The binder covers a patch of the histidine triad (HIT) protein from Bacillaceae that consists mostly of loops, along with a short helix near the N-terminus. Hydrophobic side chains lie among polar and charged ones here. The binder, a 63-residue miniprotein, meets them with its first and third helices and its C-terminal tail.

Target sequence: MSDCIFCAIRDGQLPATKLYEDEHVLAFYNIQQITKGHTLVIPKQHHEAIFDLPPETASHLFSVVPKLATALKESYSCKGLNIVNNNGRIAGQTVFHYHLHLVPRYGEEGIYSNIWNKEASPDHLNGLEPYTERFKATLNSSI

Starting binder sequence: GETRKERAIRIGRRFIERYARDAGGNPPKLALARRMQAALDRFAAIPNPTTADFRRLFSEMLF

All structures and binding effects described here are computed, not measured. Each variant is made from the incumbent, the best design so far, and compared with it.

## Variant 1

Q: What does Arg18→Leu do in the binder's first helix?

A: Predicted binding is greatly reduced, and the starting design stays. Arg18 forms a salt bridge with target Glu48 and rests against target Phe96. With leucine, the binder cannot be placed reliably, plausibly because this side chain lacks both charge and reach.

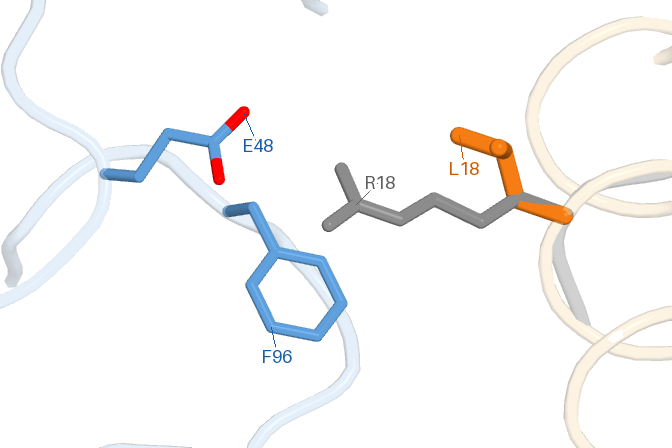
Arg18→Leu overlaid on the incumbent's pose, with the old side chain gray, the new one orange, and target Glu48 and Phe96 blue. These views use one predicted model apiece and draw its polar contacts as dashes; the text counts only contacts that most of the models share.

## Variant 2

Q: How does Arg55→Gln fare in the third helix?

A: It is inferior by the score and is dropped. Arg55 hydrogen-bonds to target Thr17 and lies against target Ile31. Glutamine may be too short to cover this surface, though the variant gives no dependable complex to inspect.

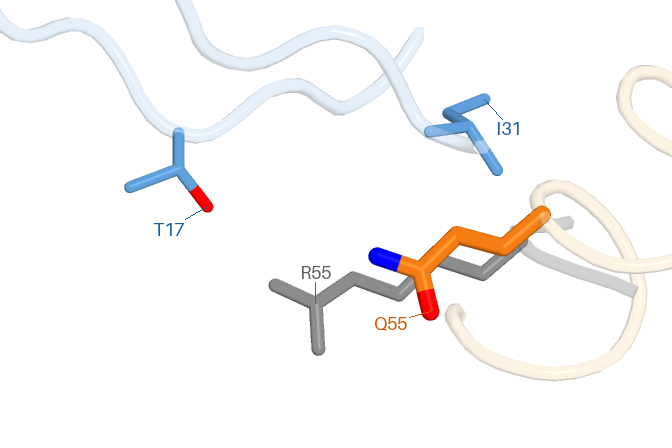
Arg55→Gln beside target Thr17 and Ile31.

## Variant 3

Q: What follows from Phe58→Leu, also in the third helix?

A: Predicted binding is improved, making this the incumbent. Phenylalanine touches target Ile5, Leu14 and Pro15. Leucine keeps the latter two, while binder Phe15 picks up Ile5. Binder Arg55 shifts from target Thr17 and Ile31 to Pro15, and binder Ser59 reaches Ile31. The smaller hydrophobe may let its neighbours settle better, although binder Arg10 loses a hydrogen bond to the backbone of target Ser2.

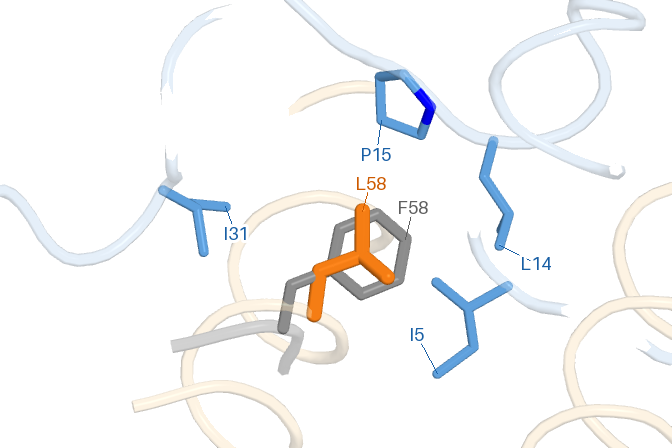
Phe58→Leu among target Ile5, Leu14, Pro15 and Ile31.

## Variant 4

Q: What is the effect of Ile11→Lys in the first helix?

A: The variant is far inferior by the score and is discarded. Ile11 sits against target Asp3 and Ile5, whereas lysine leaves the binding arrangement uncertain. Despite the nearby aspartate, the site probably suits a compact hydrophobe better than a long, charged chain.

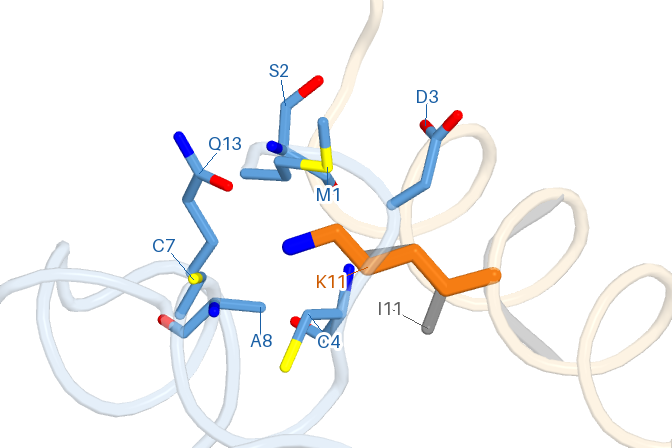
Ile11→Lys overlaid on the incumbent's pose, near target Asp3, Cys4, Ala8 and Gln13.

## Variant 5

Q: What happens with Ala31→Arg in the second helix?

A: Predicted binding is essentially unchanged, so alanine stays. Neither residue makes lasting contact with the target, which likely explains why the added bulk and charge matter so little.

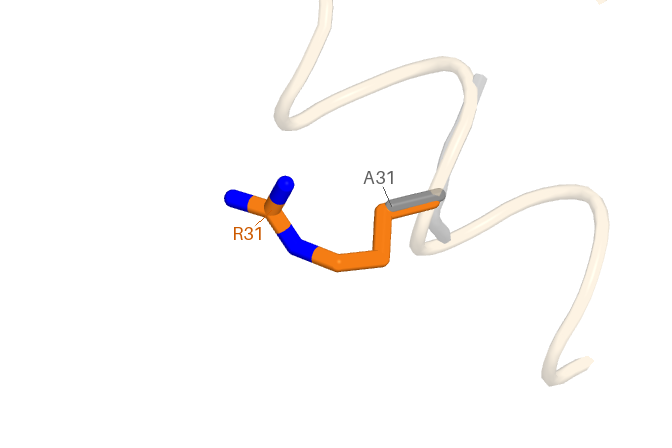
Ala31→Arg, with no target residue near enough to draw.

## Variant 6

Q: How does Ser59→Asn, at the end of the third helix, compare?

A: It sharply reduces predicted binding and is not kept. Ser59 touches target Ile31 and makes a backbone hydrogen bond with target Gln32. No trustworthy pose emerges for asparagine, and the contacts do not explain so large an effect.

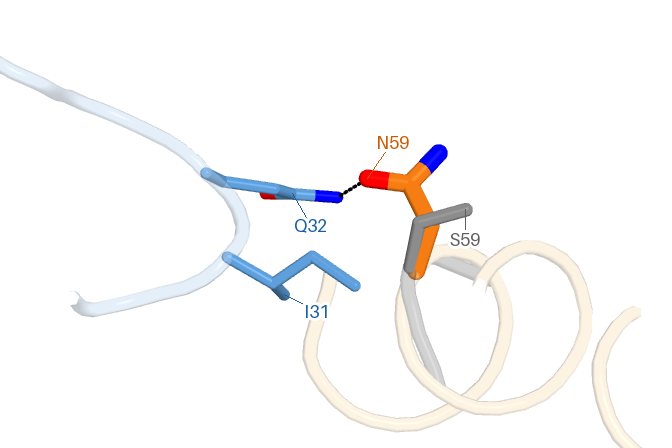
Ser59→Asn next to target Ile31 and Gln32.

## Variant 7

Q: What does Thr51→His do early in the third helix?

A: The score is about level, and the incumbent stands. Threonine rests on target Pro15, which histidine only grazes, suggesting that this contact contributes little.

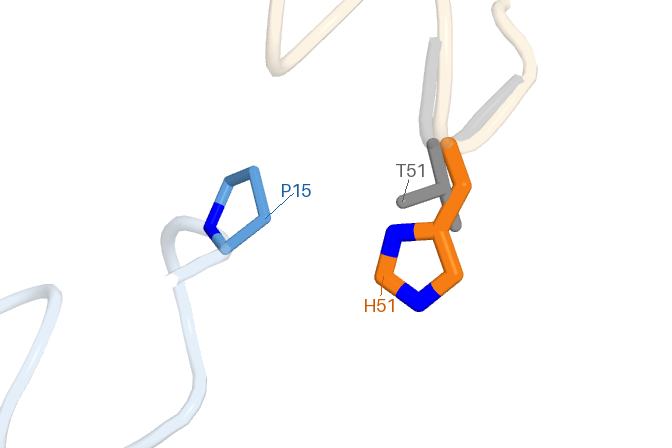
Thr51→His beside target Pro15.

## Variant 8

Q: Back at the end of that helix, what comes of Ser59→His?

A: Predicted binding is about the same, so serine remains. Histidine keeps serine's contacts and adds packing and another hydrogen bond with target Gln32. Binder Tyr19 meets target Arg89, but binder Arg18 also nears that like charge, perhaps offsetting the gains. Since histidine fits, size alone cannot explain the asparagine result.

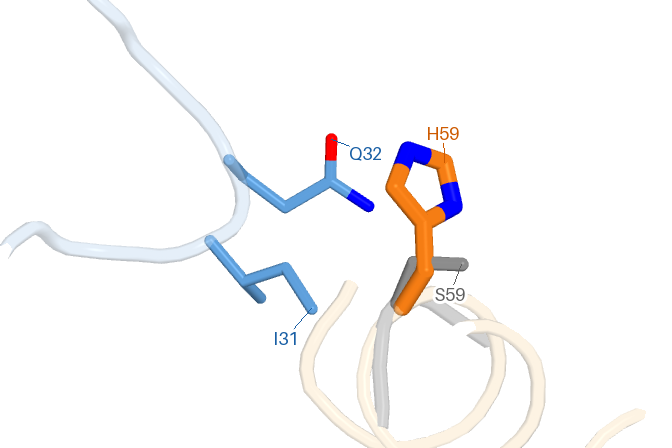
Ser59→His with target Ile31 and Gln32.

## Variant 9

Q: How does Arg7→Ala in the first helix turn out?

A: It is superior by the score and joins Leu58 in the incumbent. Arg7 lies against target Gln13 and hydrogen-bonds to it, while alanine hardly reaches it. Binder Arg10 regains its bond to the backbone of target Ser2, and binder Glu2 meets target Met1. Removing a long, flexible side chain may help the helix settle against the target's N-terminus, even though binder Arg18 approaches target Arg89.

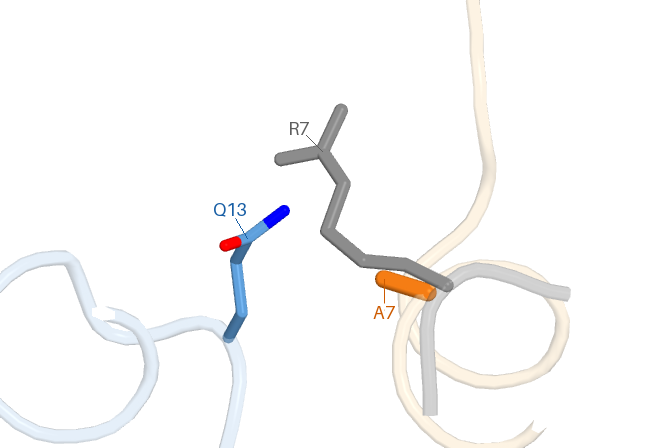
Arg7→Ala near target Gln13.

## Variant 10

Q: What is the result of Leu62→Gln in the tail?

A: Predicted binding is reduced, and the mutation is dropped. Leucine contacts target Ile5 and Ile31, while glutamine instead makes a backbone hydrogen bond with target Thr94. Binder Phe63 gains target Ile5 and Val95, and binder Thr51 leaves target Pro15. Apparently the new contacts do not repay the lost packing.

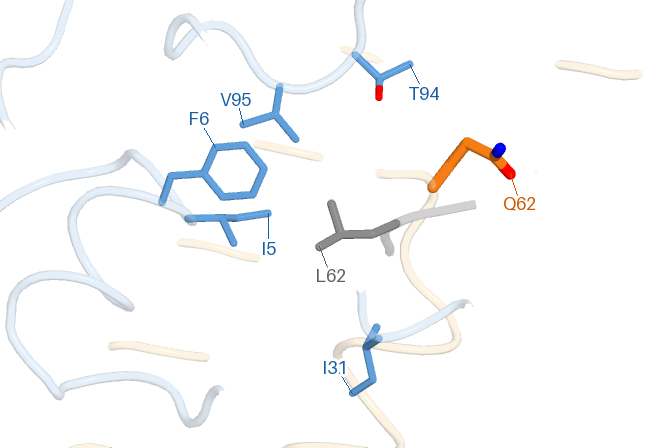
Leu62→Gln among target Ile5, Phe6, Ile31, Thr94 and Val95.

## Variant 11

Q: Where does Ile11→Tyr, in the first helix, rank?

A: By the score it is far inferior, so isoleucine stays. Tyrosine keeps target Asp3, adds Cys4, Ala8, Gln13 and Leu14, and hydrogen-bonds to Gln13. However, it loses target Ile5, and binder Phe15 loses target Val95. As with lysine, the likely lesson is that this position needs a snug hydrophobic fit, which extra contacts cannot replace.

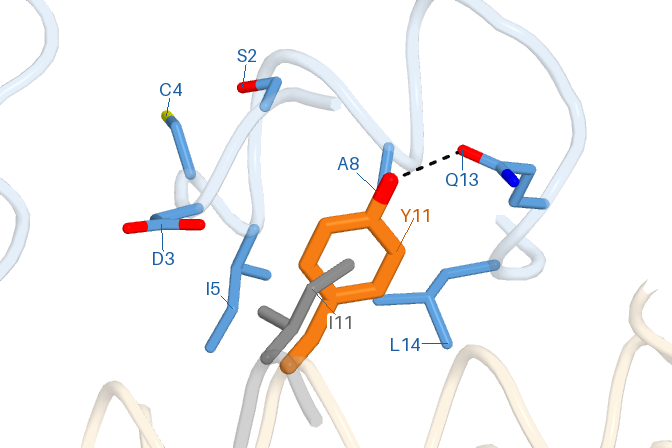
Ile11→Tyr with target Asp3, Cys4, Ile5, Ala8, Gln13 and Leu14.

## Variant 12

Q: What happens when Leu58→Phe restores the third helix's starting residue?

A: Predicted binding is reduced, and leucine is retained. Phenylalanine keeps target Leu14 but trades Pro15 for Ile5, while binder Arg55 loses its current contact with target Ile31. The preference for leucine thus holds with either arginine or alanine at binder position 7.

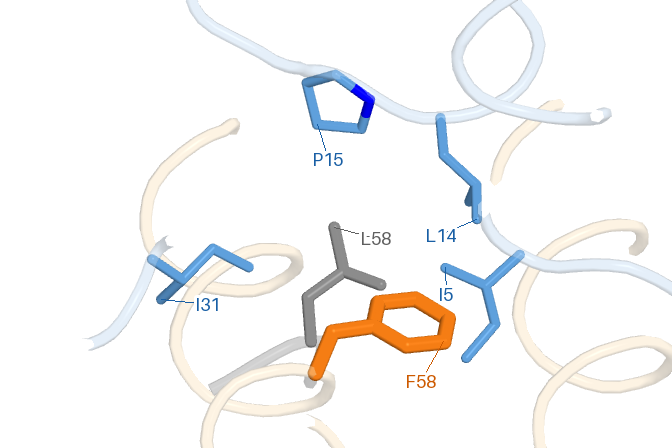
Leu58→Phe among target Ile5, Leu14, Pro15 and Ile31.

## Variant 13

Q: What does Phe15→Leu do in the first helix?

A: It greatly reduces predicted binding and is discarded. Phe15 spans target Ile5, Thr94 and Val95, while the leucine variant has no well-defined placement. The broad ring probably bridges these separate stretches of the target in a way leucine cannot.

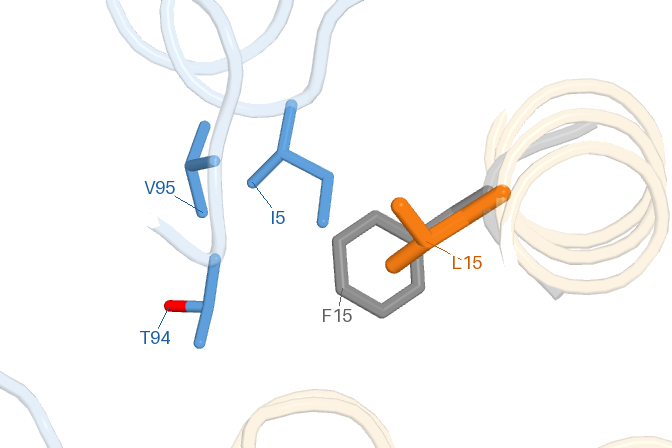
Phe15→Leu facing target Ile5, Thr94 and Val95.

## Variant 14

Q: How does Arg55→Tyr fare in the third helix?

A: Predicted binding is practically unchanged, and arginine stays. Tyrosine preserves the contacts with target Pro15 and Ile31 and adds Ala16, while binder Leu58 gains target Ile31. Taken with the glutamine result in the starting design, this suggests that a large packing surface matters more here than charge.

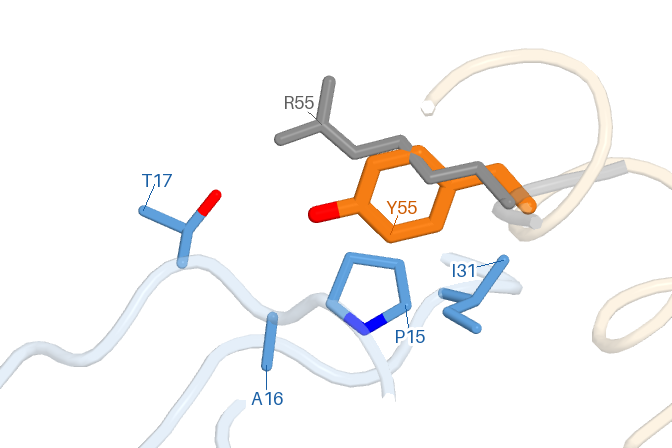
Arg55→Tyr beside target Pro15, Ala16, Thr17 and Ile31.

## Variant 15

Q: What about Phe54→Glu, one residue earlier?

A: The variant scores about even with the incumbent and is not adopted. Phenylalanine covers target Leu14 and Pro15, but glutamate touches only Pro15. Tolerance of such different chemistry suggests a partly exposed position at the rim of the interface.

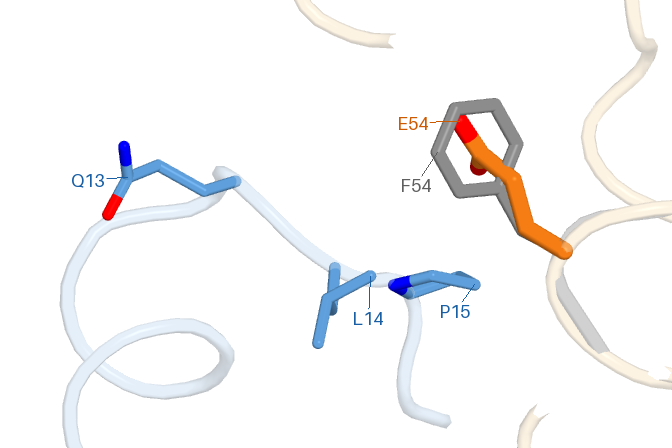
Phe54→Glu near target Gln13, Leu14 and Pro15.

## Variant 16

Q: What follows from Leu62→Pro in the tail?

A: Predicted binding is improved, and this variant becomes the incumbent. Proline exchanges leucine's contacts with target Ile5 and Ile31 for a backbone hydrogen bond with target Thr94. Binder Phe63 gains target Ile5 and Phe6, and binder Tyr19 gains Thr94. Target Arg89 loses both its salt bridge with binder Asp22 and its closeness to binder Arg18. Glutamine also bonds to Thr94, so that bond alone cannot explain the gain. Proline's rigid ring may instead hold the tail in a favourable shape.

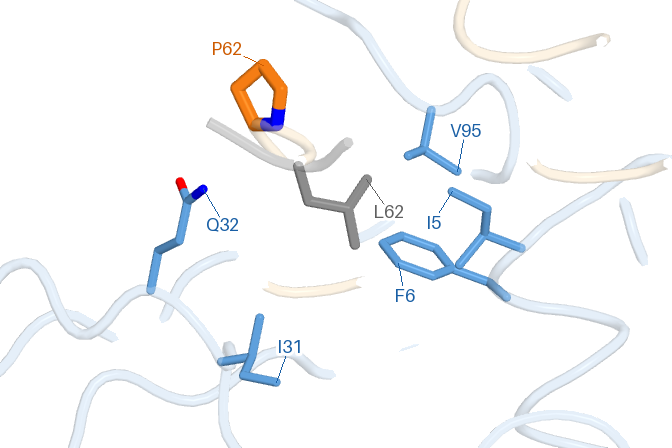
Leu62→Pro among target Ile5, Phe6, Ile31, Gln32 and Val95.

## The resulting design

The best design carries Arg7→Ala + Phe58→Leu + Leu62→Pro and is far superior to the start by the score.

Final binder sequence: GETRKEAAIRIGRRFIERYARDAGGNPPKLALARRMQAALDRFAAIPNPTTADFRRLLSEMPF

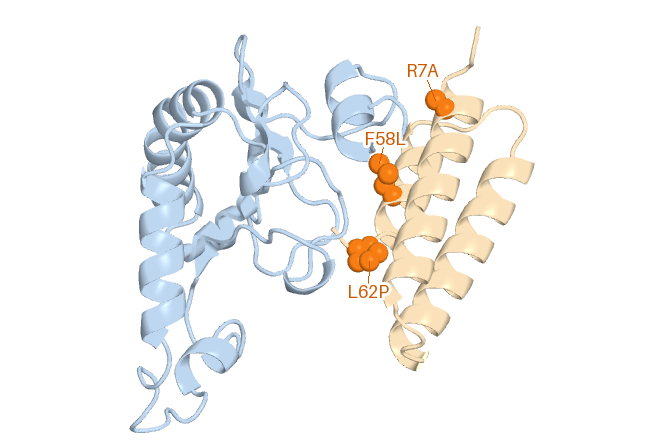
The final complex, with the target pale blue, the binder pale orange and the side chains that differ from the start as orange spheres.

The predictions favour a hydrophobic centre, with a compact isoleucine at binder position 11 and an aromatic ring at 15 meeting target Ile5. Around it, binder Arg10 and Arg14 pair with target Asp3, though neither is varied, and binder Arg18 lies on target Phe96. Along the target's Leu14, Pro15 and Ile31, the binder does best with leucine at 58 and a large side chain, arginine or tyrosine, at 55. Serine or histidine suits 59, alanine suits 7, and proline at 62 accompanies the packing of binder Phe63 against target Ile5, Phe6, Leu40 and Val95.

Binder positions 31, 51 and 54 tolerate the mutations tried. The predictions argue most strongly against lysine or tyrosine at 11, leucine at 15 or 18, and asparagine at 59, and they also disfavour glutamine at 55 or 62 and phenylalanine at 58.